Designing a minibinder against a bacterial ester cyclase

Our target, a bacterial ester cyclase, has this sequence: MTNSEVSDQILKDFNSANWDGWKSAIADNAKMEDMATGQVAEGADACLAYAQQWKSMYPDMIGTLNNRIESGNTLVEECTWVGTNTGEIPMPDGSKIPATGKSVTVNNVLIFTFENGKMTSFKNYLDMMSMMGQLGLAG

Our starting binder, 78 residues long, has this one: AQELLDEAEEVLDLLAEAARRNRPQRRRYLYLFDVARALRRRFKRLVDEGAPPDEIASARKILRIAIRSSRNTIPAGS

The two are predicted to dock like this:
Amino acid sequence: MTNSEVSDQILKDFNSANWDGWKSAIADNAKMEDMATGQVAEGADACLAYAQQWKSMYPDMIGTLNNRIESGNTLVEECTWVGTNTGEIPMPDGSKIPATGKSVTVNNVLIFTFENGKMTSFKNYLDMMSMMGQLGLAG
Amino acid sequence: AQELLDEAEEVLDLLAEAARRNRPQRRRYLYLFDVARALRRRFKRLVDEGAPPDEIASARKILRIAIRSSRNTIPAGS
Repeated sequence: MTNSEVSDQILKDFNSANWDGWKSAIADNAKMEDMATGQVAEGADACLAYAQQWKSMYPDMIGTLNNRIESGNTLVEECTWVGTNTGEIPMPDGSKIPATGKSVTVNNVLIFTFENGKMTSFKNYLDMMSMMGQLGLAG
Repeated sequence: AQELLDEAEEVLDLLAEAARRNRPQRRRYLYLFDVARALRRRFKRLVDEGAPPDEIASARKILRIAIRSSRNTIPAGS
């Protein structure tokens, strides 16, 4: 499979909450960075927990790939995410904001790197202030 | 309401200082700063406009959560 085909499967598995499939595409020592919140996950289990955190907040969340640029082992992907916030929102200290019941449509950019057909890192550039506005938490 | 607004402003100052002093954690502190600032603005607007009491109470609770999370995340010179 090409890196683009692996990335397509990662998105499909996230959308369907197929966590075994999702994790199988992730290197054991993979690293994730959330560039909006500063959260860092190191190792495949922590990367999976990060993905599951989003589904916990938005169980119906679906991502759609809008654009992909591939250069060597790097993919840059523009995605749109739609979901309804029916789960609690975790804060960095473990406290939680109650679910808002609001639906969001947000865009991000994901930058992936691959080795041997597995994702070794990803960075998530998310429009967090747009999300907060749609949740009724800003402005 | 003014006491909570003042407390939020104090936390915003602490977060800005923490972001300047701690480069590895800077993005986390700036995130908390943006969140607390947005929630403070919303709470103040709802109070100033005389919004329904339930809406003000919800905004107050959420702002308190953000303040507490920020204080718990900042290494308090301690």

The site is rich in methionine and made largely of loops. On the target, it takes in Met35 to Gly38, Met91 to Pro98, and a helix bearing Met128, Met129 and Met132 that leads into the tail, Gly136 to Gly139. The binder meets it with its second and third helices.

All the structures and outcomes here are computed predictions, not measurements. Each variant is built on and compared with the best design so far, which we call the reference. Swaps are always in the binder.

1. We begin with Arg28→Tyr in helix 2 and Ser69→Tyr in helix 3. Arg28 rests on target Pro92, while Ser69 touches target Met91 and hydrogen-bonds to target Asp93. The calculation strongly disfavors the pair. No reliable bound arrangement emerges, perhaps because this target loop has no room for the added rings.

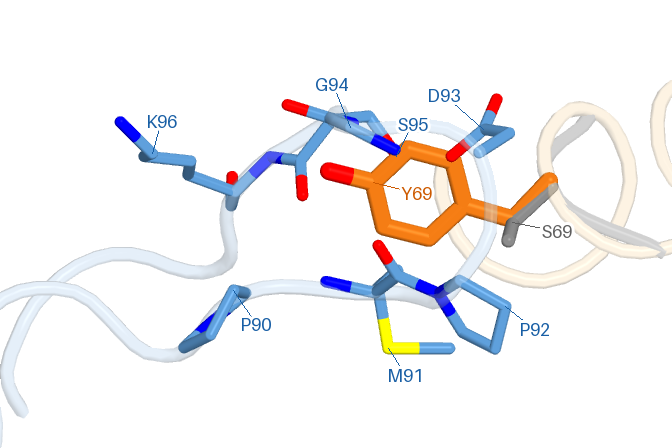
Ser69→Tyr is overlaid on the reference pose near target Met91 and Asp93, with the old side chain gray, the new one orange and the target blue. Only one of the repeated predictions is pictured each time, with dashes for its possible hydrogen bonds; the discussion ignores those that don't recur across predictions.

2. Next, Ser69→Arg comes with Leu39→Met, in helix 2, where the leucine lies against target Leu137. This variant is predicted to be highly deleterious. Its placement is again uncertain. Both variants so far enlarge Ser69, suggesting that a small hydrogen-bonding residue suits the spot beside target Asp93.

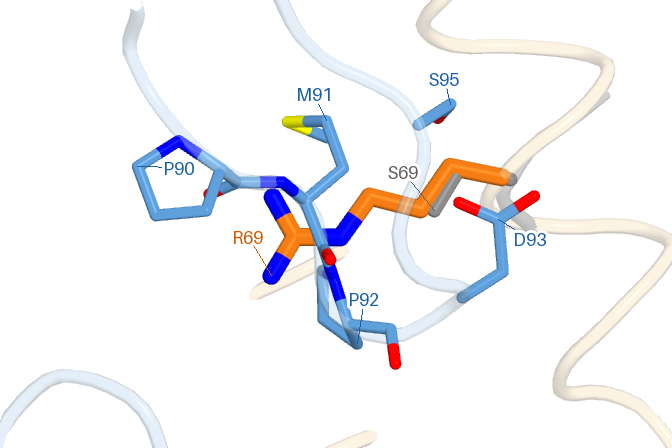
Ser69→Arg is overlaid on the reference pose near target Met91, Pro92 and Asp93.

3. Arg28→Met and Val35→Leu change helix 2 residues that touch target Pro92 and Met132, respectively. The calculation favors this variant, and it becomes the reference. Met28 stays on target Pro92, and Leu35 reaches target Met91 as well as Met132, although binder Arg27 loses its hydrogen bond to the backbone of target Met35. Fuller nonpolar packing probably outweighs that loss.

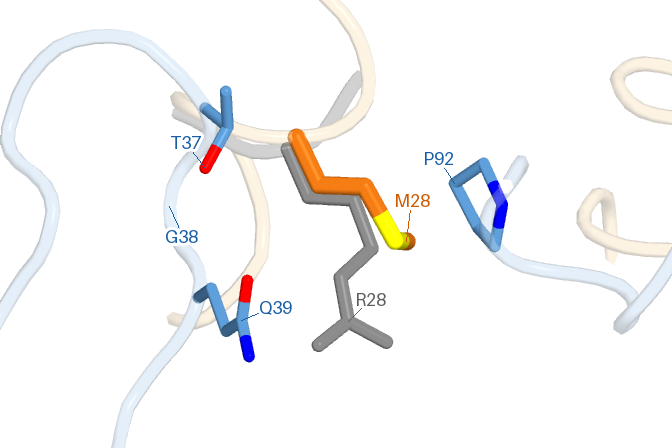
Arg28→Met is shown with target Thr37, Gly38 and Pro92.

4. Ala38→Gly and Arg45→Lys face the target's tail, where the alanine touches Ala138 and the arginine hydrogen-bonds to the Gly139 backbone. The prediction is neutral, so the reference stands. The glycine only grazes the tail, the lysine finds no lasting partner, and binder Arg42 loses its hydrogen bond to target Gly136. This edge seems to tolerate some loosening.

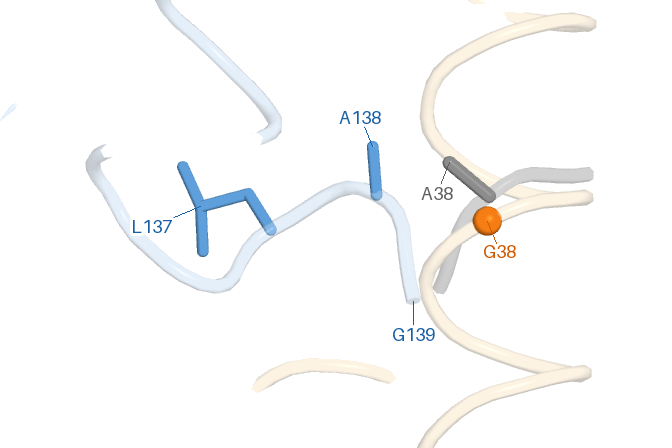
Ala38→Gly is shown beside target Leu137, Ala138 and Gly139.

5. Asp34→Thr and Lys61→Thr replace charged residues that merely brush target Met129 and Pro98, respectively. The calculation shows no real preference, and neither swap is kept. Thr34 settles against target Met132, while Thr61 makes no stable contact. The added packing brings no evident benefit.

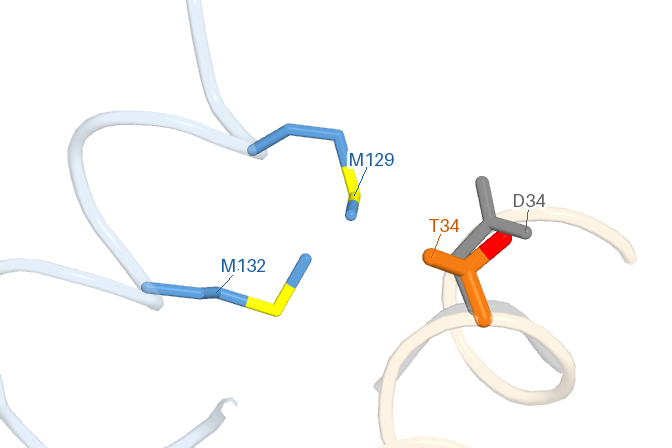
Asp34→Thr is shown with target Met129 and Met132.

6. Now we have Leu39→Phe, against target Leu137, and Lys61→Glu, at the fringe near target Pro98. Together they are predicted to be beneficial, and both enter the reference. Phe39 spans target Ile97 and Leu137, and binder Tyr31, Leu35 and Arg42 pick up target Pro92, Met129 and Ala138, respectively. Glu61 has no steady partner, so the ring filling a hydrophobic gap is a plausible explanation, though it is not tested alone.

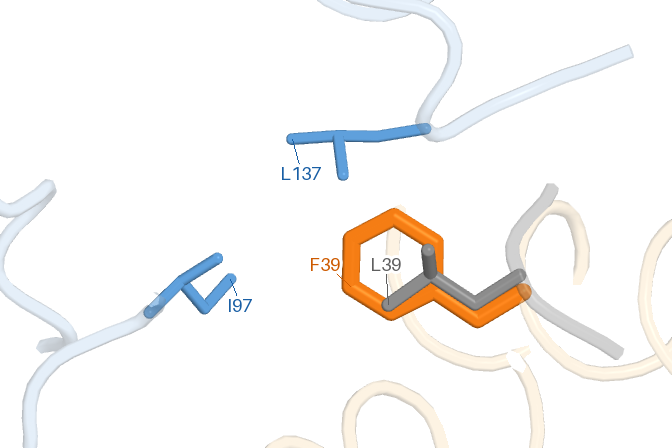
Leu39→Phe is shown with target Ile97 and Leu137.

7. Leu35→Val shortens a side chain lying among target Met91, Met129 and Met132, and Arg68→Lys alters one that skims target Asp93. The computed effect is neutral, leaving the reference unchanged. Both new residues touch the target only lightly, so the full reach of leucine appears dispensable here.

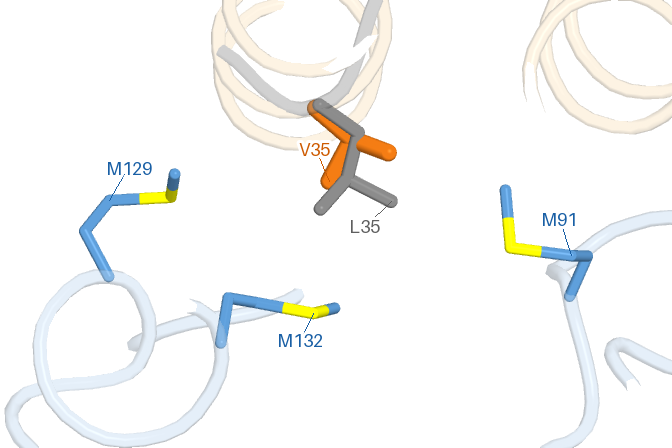
Leu35→Val is shown among target Met91, Met129 and Met132.

8. Consider Arg27→Ile with Arg42→Phe. Arg27 lies on target Met35 and Gly38, while Arg42 hydrogen-bonds to the backbone of target Gly136 and leans on neighboring Leu137 and Ala138. The variant is heavily disfavored. It cannot be placed on the target with confidence. Neither new side chain can donate a hydrogen bond, which may matter beside exposed loop backbone.

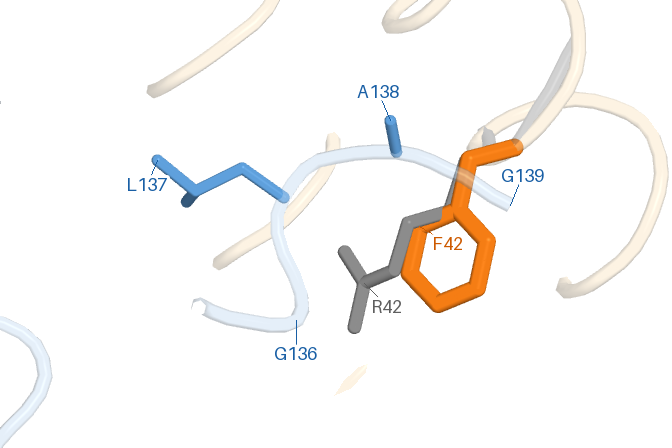
Arg42→Phe is overlaid on the reference pose beside target Gly136 to Gly139.

9. Arg27→Lys keeps the charge beside target Met35 and Gly38, and Phe39→Tyr adds a hydroxyl to the ring on target Ile97 and Leu137. A large deleterious effect is predicted. Both residues keep their partners, but binder Tyr31 leaves target Pro92, and binder Asp34 and Leu35 leave target Met129. A hydroxyl in nonpolar surroundings could unsettle the helix, although the lysine may also contribute.

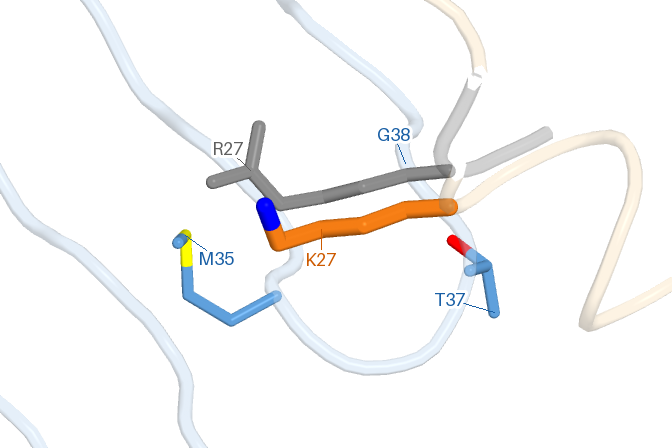
Arg27→Lys is shown with target Met35, Thr37 and Gly38.

10. In helix 3, Ile62→Val trims a residue touching target Ile97 and Leu137, and Pro75→Ala changes one with no regular target contact. The pair is favored by the calculation and carried forward. Val62 keeps the same partners and binder Ile65 gains target Lys96, while binder Ala38 and Thr73 lose some packing. The contacts do not clearly explain the gain; removing a proline may steady the helix.

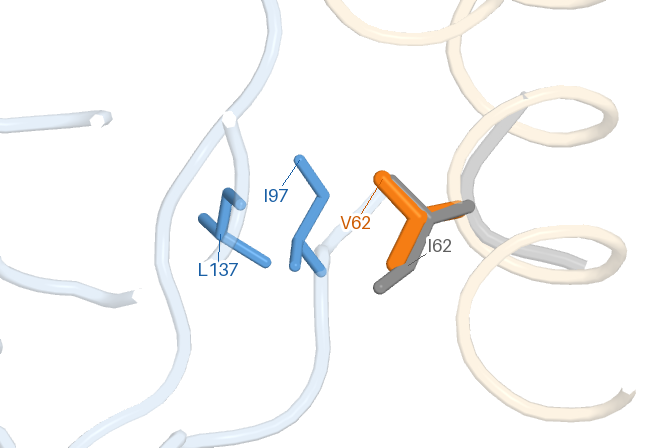
Ile62→Val is shown with target Ile97 and Leu137.

11. Leu35→Gly and Arg42→Gly remove the side chains that meet the target's methionine cluster and its Gly136 to Ala138 stretch. The calculation disfavors this. The glycines scarcely reach the target, and binder Phe39 and Arg45 lose their hold on its tail. A new salt bridge from binder Arg27 to target Glu33 apparently cannot offset the lost packing and a probably more flexible helix.

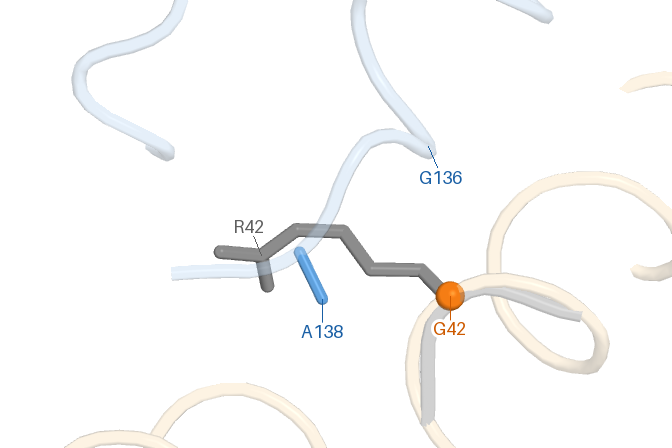
Arg42→Gly is shown near target Gly136 and Ala138, with the old binder overlaid on the new pose.

12. Arg27→Val is paired with Leu32→Trp. In the current reference, Arg27 again hydrogen-bonds to the backbone of target Met35, and Leu32 sits on target Pro92. The prediction is strongly deleterious. No dependable binding geometry is found; the missing donor, crowding by tryptophan, or both could be responsible.

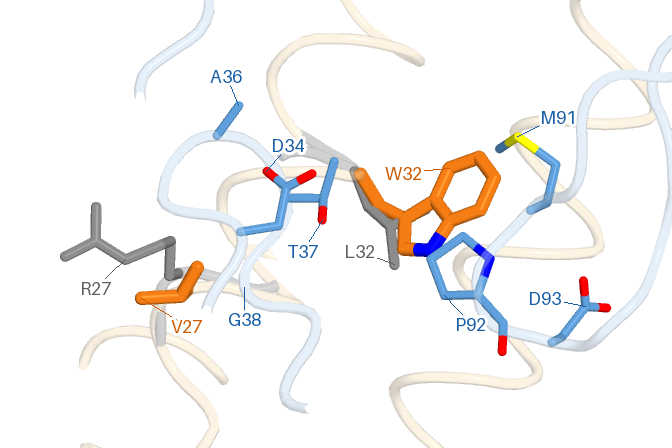
Arg27→Val and Leu32→Trp are overlaid on the reference pose near target Thr37, Gly38 and Pro92.

13. Phe39→Tyr, at target Ile97 and Leu137, now comes with Arg45→His, at the hydrogen bond to target Gly139. This combination is sharply disfavored. Tyr39 keeps its neighbors, His45 disengages, and binder Tyr31 and Leu35 lose the same contacts as in variant 9. That repetition strengthens the suspicion that a hydroxyl suits this hydrophobic patch poorly.

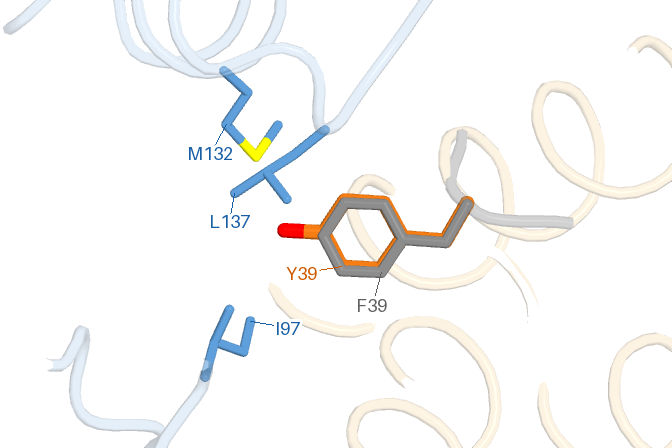
Phe39→Tyr is shown with target Ile97, Met132 and Leu137.

14. Arg45→Ser shortens the residue bonded to target Gly139, and Ile65→Ser the one lying across target Lys96 and Ile97. The result is predicted to be neutral, and we keep the reference. Ser45 brushes target Ala138, and Ser65 still meets target Ile97. The binder shifts, forming a salt bridge from Arg27 to target Glu33 and a backbone hydrogen bond from Met28 to target Thr37, which may compensate for lost packing.

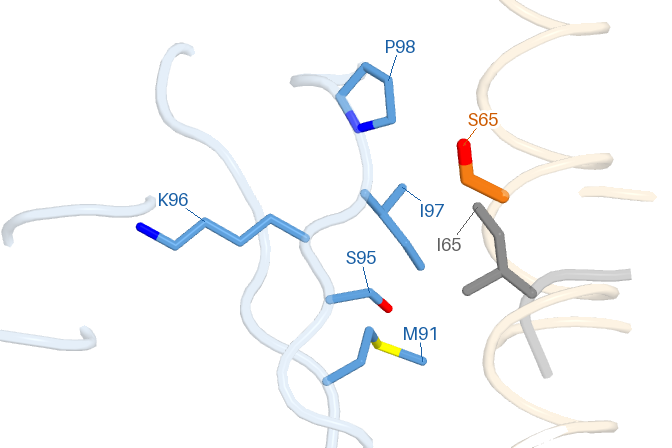
Ile65→Ser is shown with target Lys96, Ile97 and Pro98.

15. Leu32→Ser changes a contact with target Pro92, and Arg42→Gln changes those with target Gly136, Leu137 and Ala138. The calculation disfavors the variant by a wide margin. Gln42 preserves the backbone hydrogen bond but loses target Leu137, while Ser32 hardly reaches target Pro92 and binder Met28 slips off it. Keeping that hydrogen bond seems insufficient when nonpolar packing erodes.

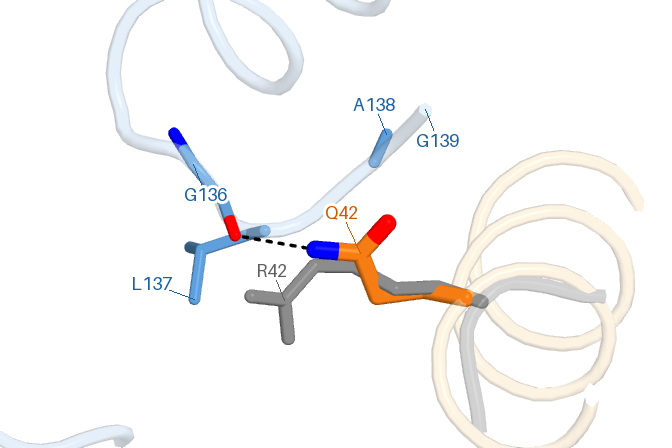
Arg42→Gln is shown beside target Gly136 to Gly139.

16. Met28→Ile puts a branched side chain at the contact with target Pro92, and Arg42→Leu puts another where arginine bonds to target Gly136. These swaps are predicted to be severely deleterious. The binder has no trustworthy placement, echoing variant 8, which also makes position 42 hydrophobic, though neither isolates that change.

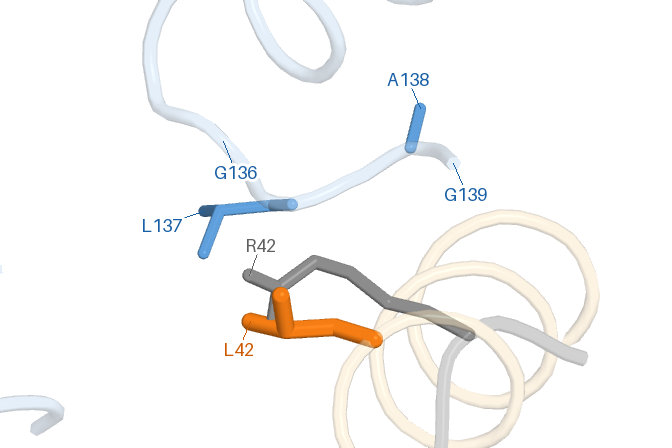
Arg42→Leu is overlaid on the reference pose beside target Gly136 to Gly139.

17. Ala38→Trp enlarges a residue just touching target Met129 and Ala138, and Ala66→Ile enlarges one just touching target Met91. The pair is strongly disfavored. Trp38 gains target Met132 and Leu137, and Ile66 gains target Ile97, but binder Arg27, Tyr31 and Leu35 all lose contacts. The extra bulk may wedge the surfaces apart.

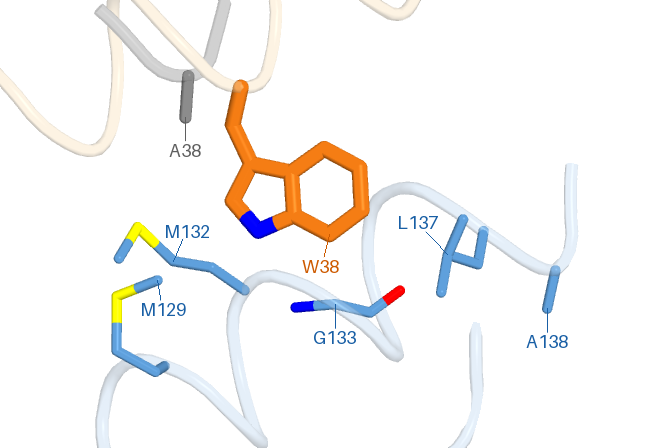
Ala38→Trp is shown with target Met129, Met132, Leu137 and Ala138.

18. Arg27→Asn shortens the donor to the backbone of target Met35, and Tyr31→Asp replaces a ring touching target Thr37, Pro92 and Met128. The computed effect is deleterious, and large. Asn27 has no steady contact, and Asp31 only skims target Ala36 to Gly38. Short polar side chains probably lack the reach and surface needed here.

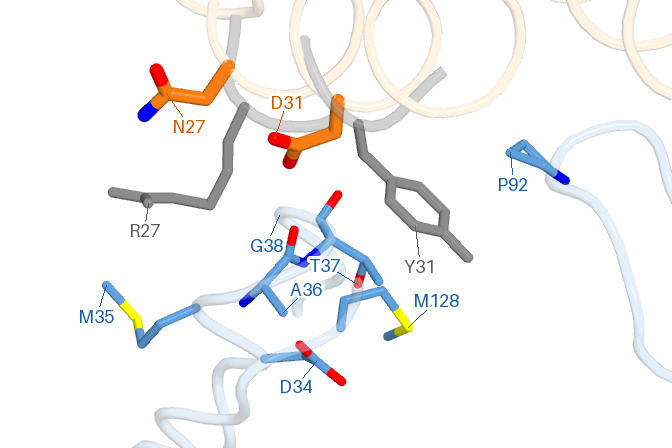
Tyr31→Asp and Arg27→Asn are shown with target Met35, Thr37, Pro92 and Met128.

19. Ala38→Gly, at the light contact with target Met129 and Ala138, is joined by Arg45→Gln, at the bond to target Gly139. The calculation is indifferent, and the reference stays. Binder Gly38 forms a backbone hydrogen bond with target Gly139, which Gln45 only grazes, and binder Phe39 adds target Met132 and Ala138. The tail seems to accept several comparable arrangements.

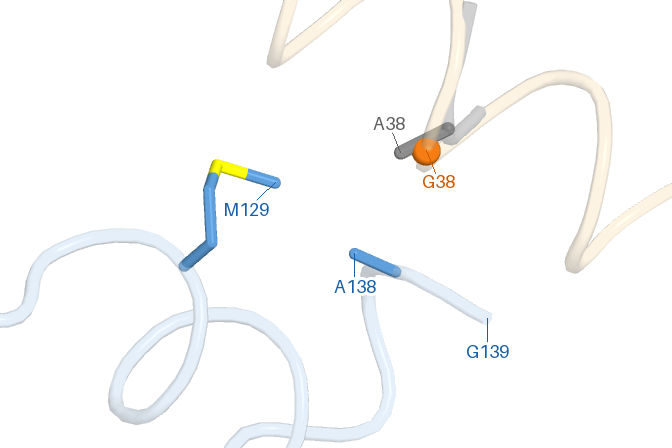
Ala38→Gly is shown with target Met129, Ala138 and Gly139.

The best design overall is variant 10, which carries Arg28→Met, Val35→Leu, Leu39→Phe, Lys61→Glu, Ile62→Val and Pro75→Ala. The calculation strongly favors it over the start, and its interface is predicted with confidence.

Its sequence is: AQELLDEAEEVLDLLAEAARRNRPQRRMYLYLFDLARAFRRRFKRLVDEGAPPDEIASAREVLRIAIRSSRNTIAAGS

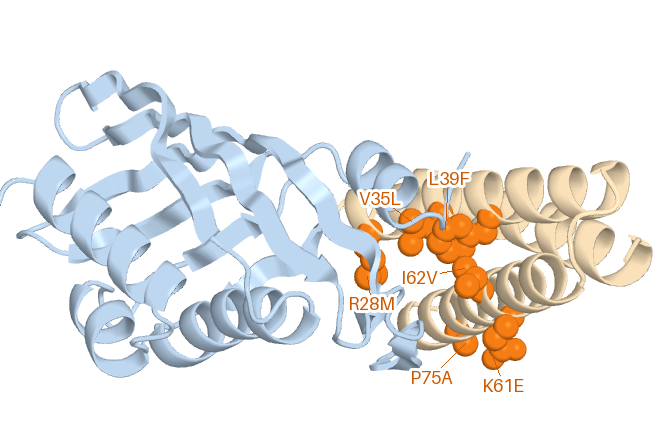
The final complex is shown with the target pale blue, the binder pale orange and side chains that differ from the start as orange spheres.

So what does this target want? Because swaps come in pairs, the preferences at single positions are inferences. The predictions favor a nonpolar center on the binder: Met28, Tyr31 and Leu32 around target Pro92, leucine or valine at 35 against the methionines, and Phe39 with Val62 on target Ile97 and Leu137. Around that center they favor hydrogen bonders of suitable length, with arginines at 27 and 42 that both pack and reach the target's backbone, and a small serine at 69 beside target Asp93.

Binder positions 34, 61, 65 and 68 look more forgiving, and 45 accepts lysine, serine or glutamine. The predictions argue against tyrosine at 39, bulk at 69 or at 38 and 66 together, short polar residues at 31 or 32, and replacing the arginine at 27 or 42. Added bulk tends to be favored only where it extends nonpolar packing while leaving the rest of the interface largely in place.